The target is lipoprotein LpqH from Mycobacteriaceae.

Target sequence: MSPVQPNQARVTFGTNDAGPFTGVGCETKDGLTTINIEGHLHTTIELTDGEAPAVKSVNIGEIGSDGPALVYVEGVSGTPVVATRDGKNYTVTGSGMASNSASTEPPVDTPFDVAVTCP

Starting binder: MRKKFEEARRQFKNVLWLHRWIMSELEKAGEPSPEQLAAGREVTRALRRAERRFLRAAEEYLEDLERRR

Predicted complex (target, then binder):
């Protein structure tokens, strides 16, 4: 059972909100921090460890579900994705490729915003 | 375990979808830019990593199910 109060999150892309949220998990291994945000749409973020993290990937939601999804992979677009870290507090902002469902339409480059506190 | 498997499957599906799109854009370009070629390489690397995580998570999940019989 995850503690809810110290784990705050905001995850949006375009007009979509990924909440409500039920938990946050963070793990650092081999210089990579993985942040999992459990909620209406599940979010996974990979970034380098350290005080100036570089974002390797962002996954919001699931392609092929009934809901929207967004994917970012480092180096795939020219649009920068920027992370900040202050202790356990992370923000990740930029744009990624989004789909509104079933993934039969072309992806749409869509702004996203994440703020999360690791436990 | 089941949650870890579901997370890895989700990530793999998402990256696979992006990979298909990026490679299709390369095919349509005729003469892709250096940036487009780099994007293709990076998304292919990302897909390979996501696949490895997914398959490993599936094996661990199956082992967990077998222990519970």
């Amino acid at each position: 059972m995850s503690p809810v109060q110290p784990n705050q999150a905001r995850v949006t892309f375009g007009t979509n909100d990924a909440g409500p949220f039920t938990g946050v998990g963070c793990e650092t291994k081999d210089g990579l921090t993985t942040i999992n945000i459990e909620g209406h749409l599940h979010t996974t973020i990979e970034l380098t460890d350290g005080e100036a993290p570089a974002v390797k990937s962002v996954n919001i939601g699931e392609i092929g579900s009934d809901g929207p999804a967004l994917v970012y992979v480092e180096g795939v677009s020219g649009t920068p994705v920027v992370a900040t870290r202050d202790g356990k507090n992370y923000t990740v902002t930029g744009s990624g490729m989004a789909s509104n469902s079933a993934s039969t339409e072309p992806p749409v480059d869509t702004p996203f915003d994440v703020a999360v506190t690791c436990p | 375990m089941r949650k870890k498997f579901e997370e890895a499957r989700r990530q793999f599906k998402n990256v696979l979808w992006l990979h298909r799109w990026i490679m299709s854009e390369l095919e349509k370009a005729g003469e892709p830019s250096p940036e487009q070629l780099a994007a293709g390489r990076e998304v292919t690397r990302a897909l390979r990593r996501a696949e490895r995580r997914f398959l490993r998570a599936a094996e661990e999940y199956l082992e967990d199910l077998e222990r519970r019989r």

Every structure and binding outcome here comes from computation, not from experimental measurement.

## Mutant 1: K3W, R10N, Q11T

All three swaps fall in the binder's first helix. Lys3 forms a salt bridge with target Glu38, Arg10 lies against target His42, Gly61 and Glu62, and Gln11 meets target Thr44 and Asn59.

The mutant is far inferior to the starting binder by the score. Trp3 finds no lasting partner, and Thr11 only grazes the glutamine's two neighbors. Asn10 keeps target Glu62 and hydrogen-bonds to the Gly61 backbone, but loses His42. Several losses probably add up, and their shares cannot be separated.

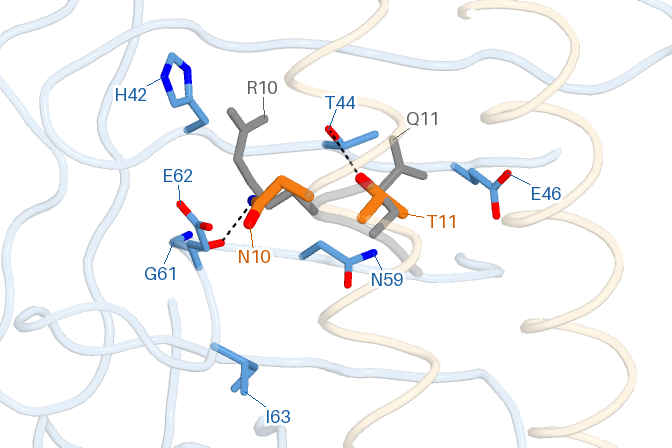
R10N and Q11T near target His42, Thr44, Asn59, Gly61 and Glu62, with old side chains gray, new ones orange and target residues blue. Throughout, dashed lines are the polar contacts of just the one model drawn; the text counts only contacts that most of the models share.

## Mutant 2: F5L, E7R, Q11R

Binder Phe5 has no regular target contact. Glu7 touches target Asn36 and His42, close to the like-charged Glu38, while Gln11 rests on target Thr44 and Asn59.

Together, the swaps are predicted to destabilize the complex severely. The binder cannot be placed reliably, so there are no contacts to show which swap is responsible.

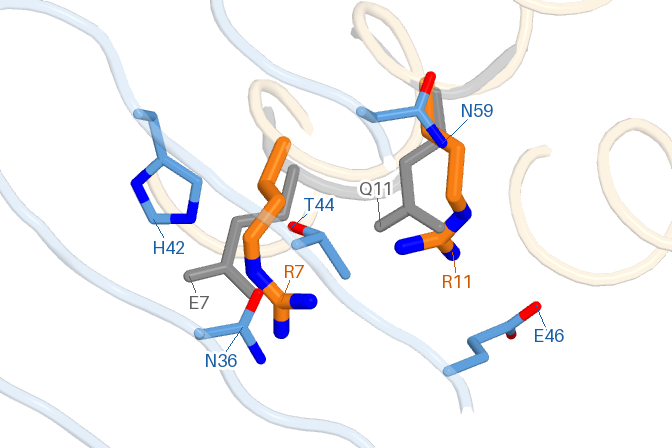
Q11R and E7R overlaid on the earlier pose, beside target Asn36, His42, Thr44, Glu46 and Asn59.

## Mutant 3: E7R

This swap alone reverses the charge of binder Glu7, which lies against target Asn36 and His42 and near Glu38.

By the score, the mutant is superior, and it becomes the current lead. Arg7 keeps both packing partners and forms a salt bridge with target Glu38, so replacing repulsion with attraction is the likely benefit. This also points to Q11R or F5L as the trouble in mutant 2.

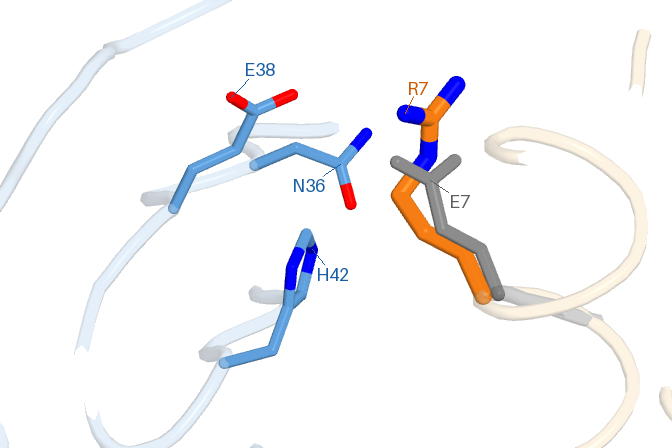
E7R beside target Asn36, Glu38 and His42.

## Mutant 4: W21Y, E42N, L62I

Binder Trp21 leans on target Pro106 and Pro107. In the binder's second helix, Glu42 touches target Gly75, and Leu62 has no persistent contact.

The combination is predicted to stabilize the complex, and all three swaps join E7R in the current lead. Tyr21 sits against target Met97 and Pro107, Asn42 adds a hydrogen bond to the target's Gly75 backbone, and Ile62 stays off the interface. An amide can donate a hydrogen bond where a carboxylate cannot, which may help, though no swap is tested alone.

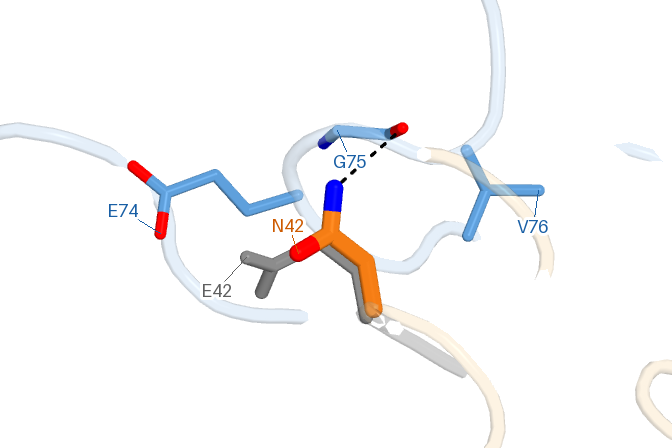
E42N beside target Glu74, Gly75 and Val76.

## Mutant 5: W17F

Trp17, in the binder's first helix, spreads across target Ile63, Val71, Met97, Ala98, Ser99 and Pro107.

With phenylalanine there, the design is inferior to the current lead by the score. Phe17 reaches only target Ile63 and Pro107, suggesting that a single ring is too small to cover this mostly nonpolar patch.

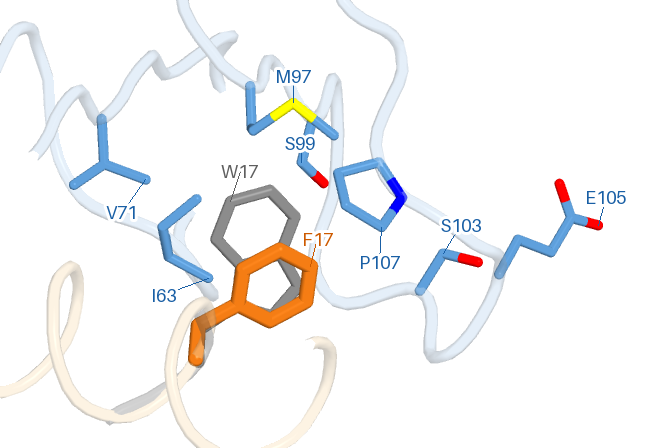
W17F among target residues including Ile63, Val71, Met97 and Pro107.

## Mutant 6: V43Y

Binder Val43, in the second helix, rests against Val76 in a target loop.

A large destabilization of the complex is predicted. Tyr43 touches both Val73 and Val76 of the target, but binder Leu18, Tyr21 and Ile22 lose target Val73, Met97 and Val76, respectively. The bulky ring probably wedges the first helix away from its partners.

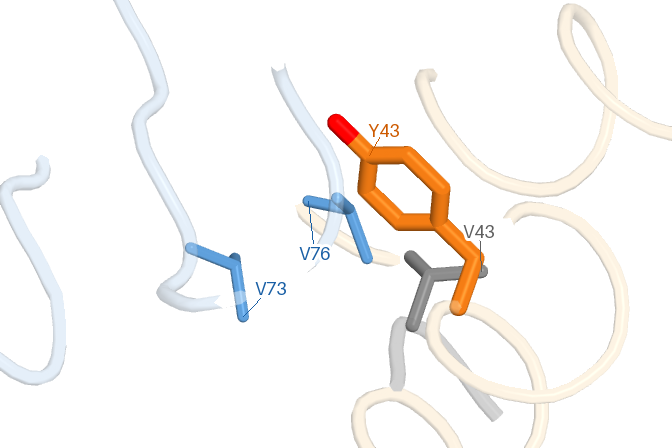
V43Y beside target Val73 and Val76.

## Mutant 7: Q11I

A branched, nonpolar side chain replaces binder Gln11, which contacts the target's strand residues Thr44 and Asn59.

The score rates this mutant far inferior. The binder adopts a different pose, with Ile11 against target Gly64, Asp66 and Ser101. The original polar site seems to suit a flexible amide better than isoleucine.

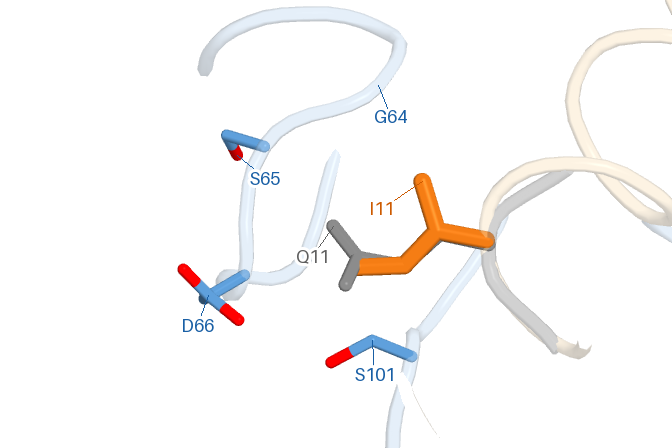
Q11I near target Gly64, Ser65, Asp66 and Ser101, with the earlier binder overlaid on the mutant's pose.

## Mutant 8: Q11I, W17F, L26I

Binder Gln11 meets target Thr44 and Asn59, Trp17 covers the patch around target Met97, and Leu26 has no steady partner.

This set is predicted to destabilize the complex greatly. The pose changes, taking Ile11 to target Gly64, Asp66 and Ser101, while Phe17 keeps only target Pro107 and Ile26 remains unengaged. Q11I alone causes a similar move and is the likely driver.

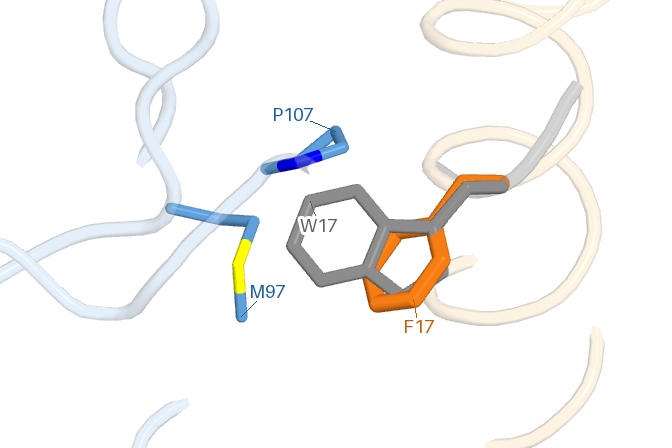
W17F near target Met97 and Pro107, with the earlier binder overlaid on the mutant's pose.

## Mutant 9: R53N

Arg53, in the binder's second helix, forms a salt bridge with target Glu46.

The score is essentially unchanged, and the current lead stays. Asn53 makes no lasting contact, so the bridge appears dispensable, perhaps because binder Arg49 also pairs with target Glu46.

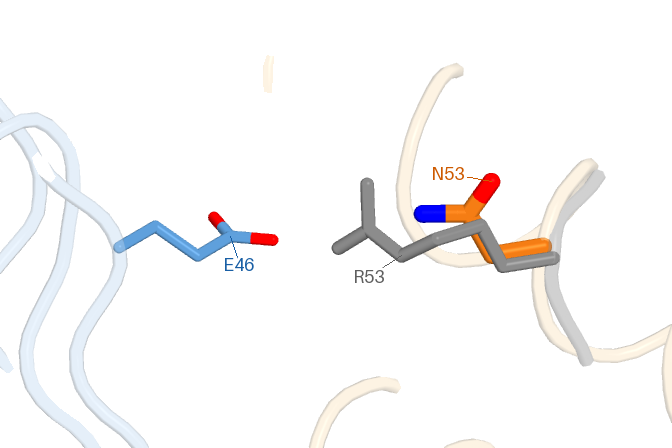
R53N beside target Glu46.

## Mutant 10: Q36L

Binder Gln36 lies early in the second helix, without a consistent target contact.

The leucine version is inferior by the score. Leu36 does not engage the target either, while binder Val43 loses touch with target Val76. An indirect effect is possible, but the contacts do not explain how it would arise.

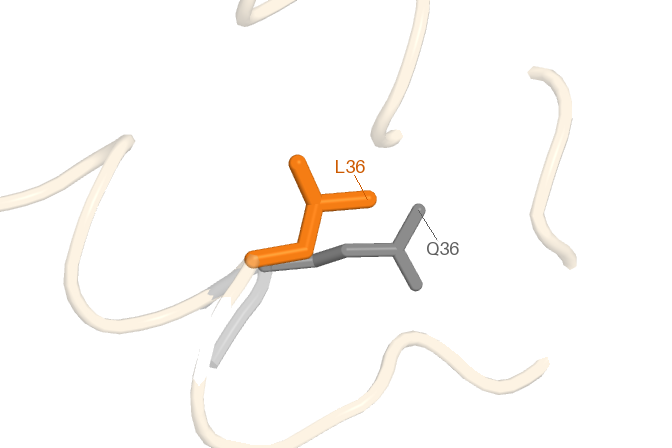
Q36L, with no target residue close enough to be drawn.

## Mutant 11: Q11I, W17F, A58G

Binder Ala58, in the second helix, has no regular partner. Gln11 touches target Thr44 and Asn59, and Trp17 spans the patch between target Ile63 and Pro107.

The prediction is a strongly destabilized complex. Ile11 again moves to target Gly64, Asp66 and Ser101 in an altered pose, Phe17 retains only target Pro107, and Gly58 makes no contact. Glycine may weaken the helix, but Q11I could account for the result without it.

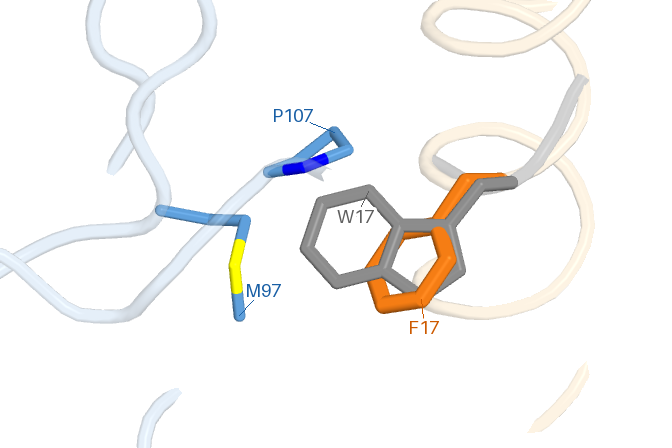
W17F beside target Met97 and Pro107, with the earlier binder superimposed on the mutant's pose.

## Mutant 12: R10H, W17M, R53K

In the current lead, Arg10 hydrogen-bonds to target His42 and lies along Gly61 and Glu62. Binder Trp17 covers its broad patch, and Arg53 pairs with target Glu46.

This mutant comes out inferior by the score. His10 touches target His42 and Glu62 and bonds to the Gly61 backbone, while Lys53 preserves the salt bridge. Binder Arg9 gains a bridge to target Glu62, and Lys13 a hydrogen bond to the target's Ile63 backbone. Met17, however, reaches only target Ile63 and Pro107, and that lost coverage plausibly outweighs the polar gains.

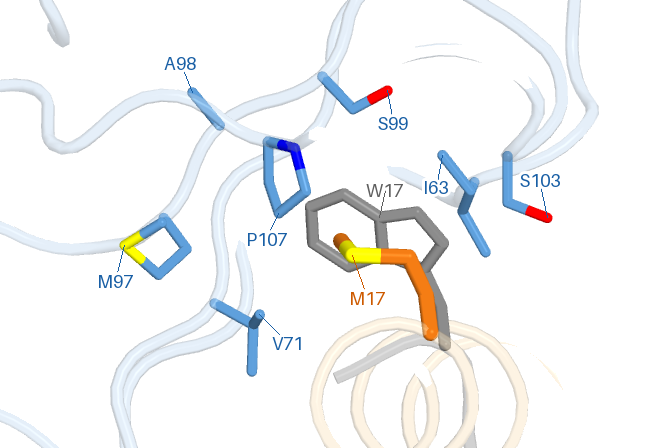
W17M among target residues including Ile63, Val71, Met97 and Pro107.

## Mutant 13: W17A, Y21Q, N42T

Binder Trp17 and Tyr21 share target Met97 and Pro107, and Asn42 bonds to the backbone of target Gly75.

These swaps are predicted to destabilize the complex sharply, and no dependable pose emerges. Removing both aromatic rings probably strips away much of the nonpolar interface, although N42T may contribute.

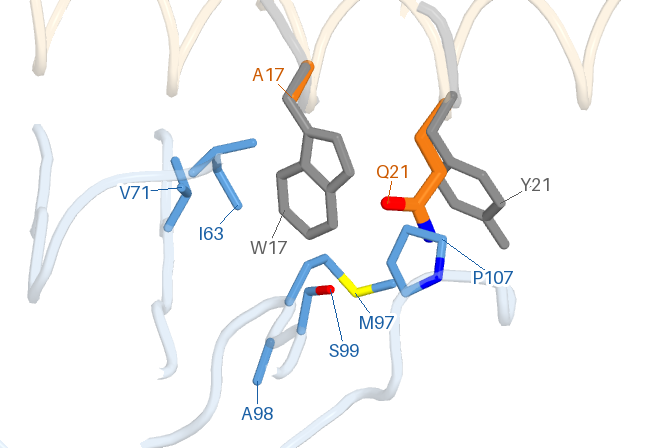
W17A and Y21Q overlaid on the earlier pose, near target Ile63, Val71, Met97 and Pro107.

## Mutant 14: R49E

This swap reverses the charge of binder Arg49, a second-helix residue that forms a salt bridge with target Glu46.

By the score, the mutant is about level with the current lead, and it is not kept. Glu49 has no steady partner. As with binder Arg53, this bridge seems to matter little individually, though losing both is untested.

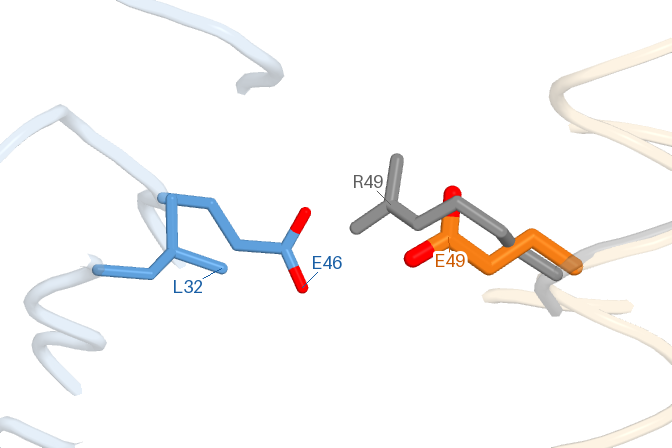
R49E near target Leu32 and Glu46.

## Mutant 15: N42I

Binder Asn42 rests on target Gly75 and hydrogen-bonds to its backbone.

Isoleucine makes the design far inferior by the score. Ile42 still touches the glycine, but its side chain cannot form the bond. Binder Gln11 and Asn14 also lose their links to target Asn59, and Lys13 its packing against target Glu62. The amide may therefore help to seat the whole binder.

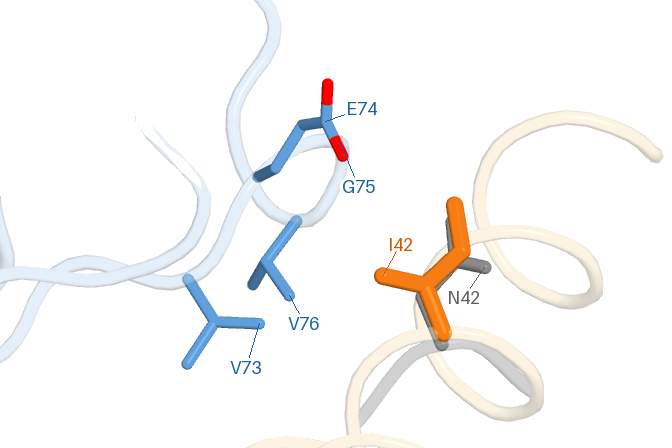
N42I beside target Val73, Glu74, Gly75 and Val76.

## Mutant 16: K13Q, Y21A, N42W

Binder Lys13 forms a salt bridge with target Glu62, Tyr21 lies on target Met97 and Pro107, and Asn42 bonds to target Gly75.

Severe destabilization is predicted, with no trustworthy placement of the binder. The lost charge, the missing ring and the added bulk beside the target loop could each play a part.

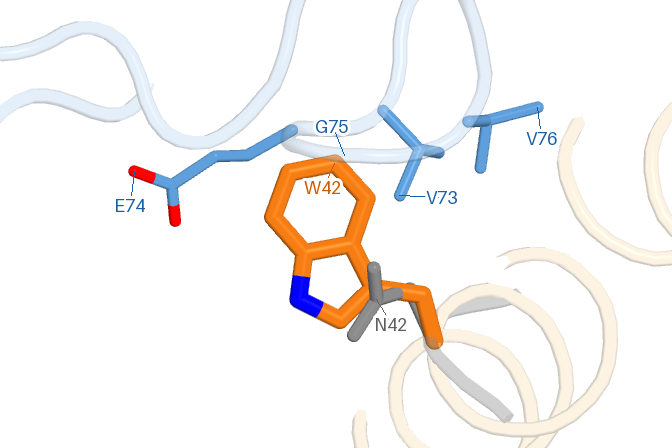
N42W overlaid on the earlier pose, beside target Val73, Glu74, Gly75 and Val76.

## Mutant 17: W17I

Isoleucine replaces binder Trp17, whose rings contact target Ile63, Val71, Met97, Ala98, Ser99 and Pro107.

The result is far inferior to the current lead by the score. Ile17 holds only target Ile63, although binder Tyr21 picks up target Pro106. Being hydrophobic is apparently not enough here, and the patch seems to need a broad, flat side chain.

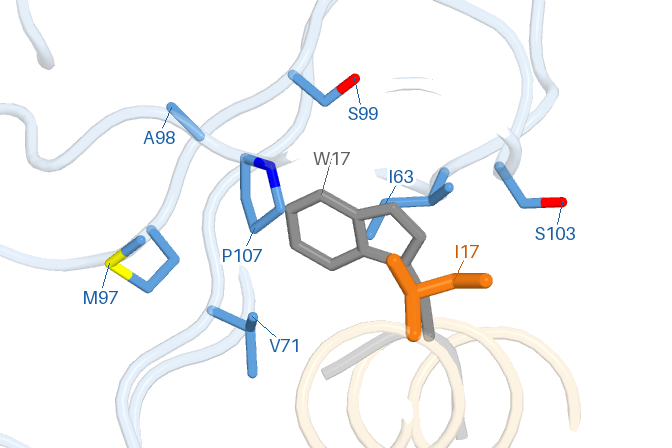
W17I among target residues including Ile63, Val71, Met97 and Pro107.

## Mutant 18: Y21Q

Binder Tyr21, one helical turn from Trp17, touches target Met97 and Pro107.

Predicted stability is about the same, and the current lead is retained. Gln21 keeps target Pro107 only, while binder Gln11 loses target Asn59 and Trp17 loses target Ala98. A ring at position 21 appears optional, making W17A or N42T the likelier problem in mutant 13.

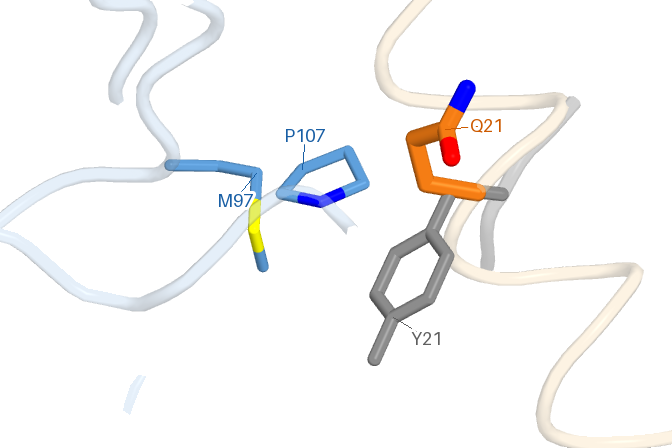
Y21Q beside target Met97 and Pro107.

## What the target favors

The best design overall is mutant 4, which carries E7R, W21Y, E42N and L62I. It is superior to the start by the score, and its interface is predicted with confidence.

Final binder: MRKKFERARRQFKNVLWLHRYIMSELEKAGEPSPEQLAAGRNVTRALRRAERRFLRAAEEYIEDLERRR

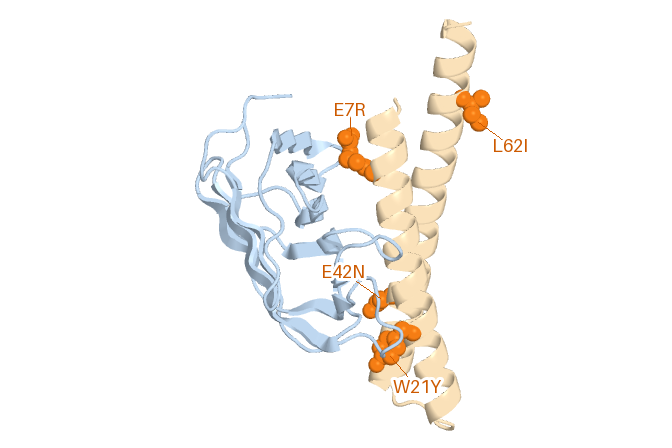
The whole final complex, with the target pale blue, the binder pale orange and the side chains changed by E7R, W21Y, E42N and L62I as orange spheres.

The predictions favor tryptophan at binder position 17, covering the patch around target Ile63, Val71, Met97 and Pro107. They also favor two binder amides: Gln11 against target Thr44 and Asn59, and Asn42 bonded to the target's Gly75 backbone. At position 7, arginine is preferred to glutamate. Its bridge to target Glu38 does not persist in the final model, so relief of repulsion may be the main gain.

Binder Asn14 hydrogen-bonds to target Asn59 and the Gly61 and Ile63 backbone, while binder Leu18, Ile22, Ala39 and Ala46 line the target's Val71, Val73 and Val76. None of these is varied, and binder Arg10 and Lys13, beside target Glu62, change only alongside other swaps, so their importance is inferred from contacts. Binder positions 21, 49 and 53 each tolerate a polar replacement.

The predictions argue against shrinking Trp17, putting isoleucine at position 11 or 42, or replacing the compact Val43 with a bulky ring.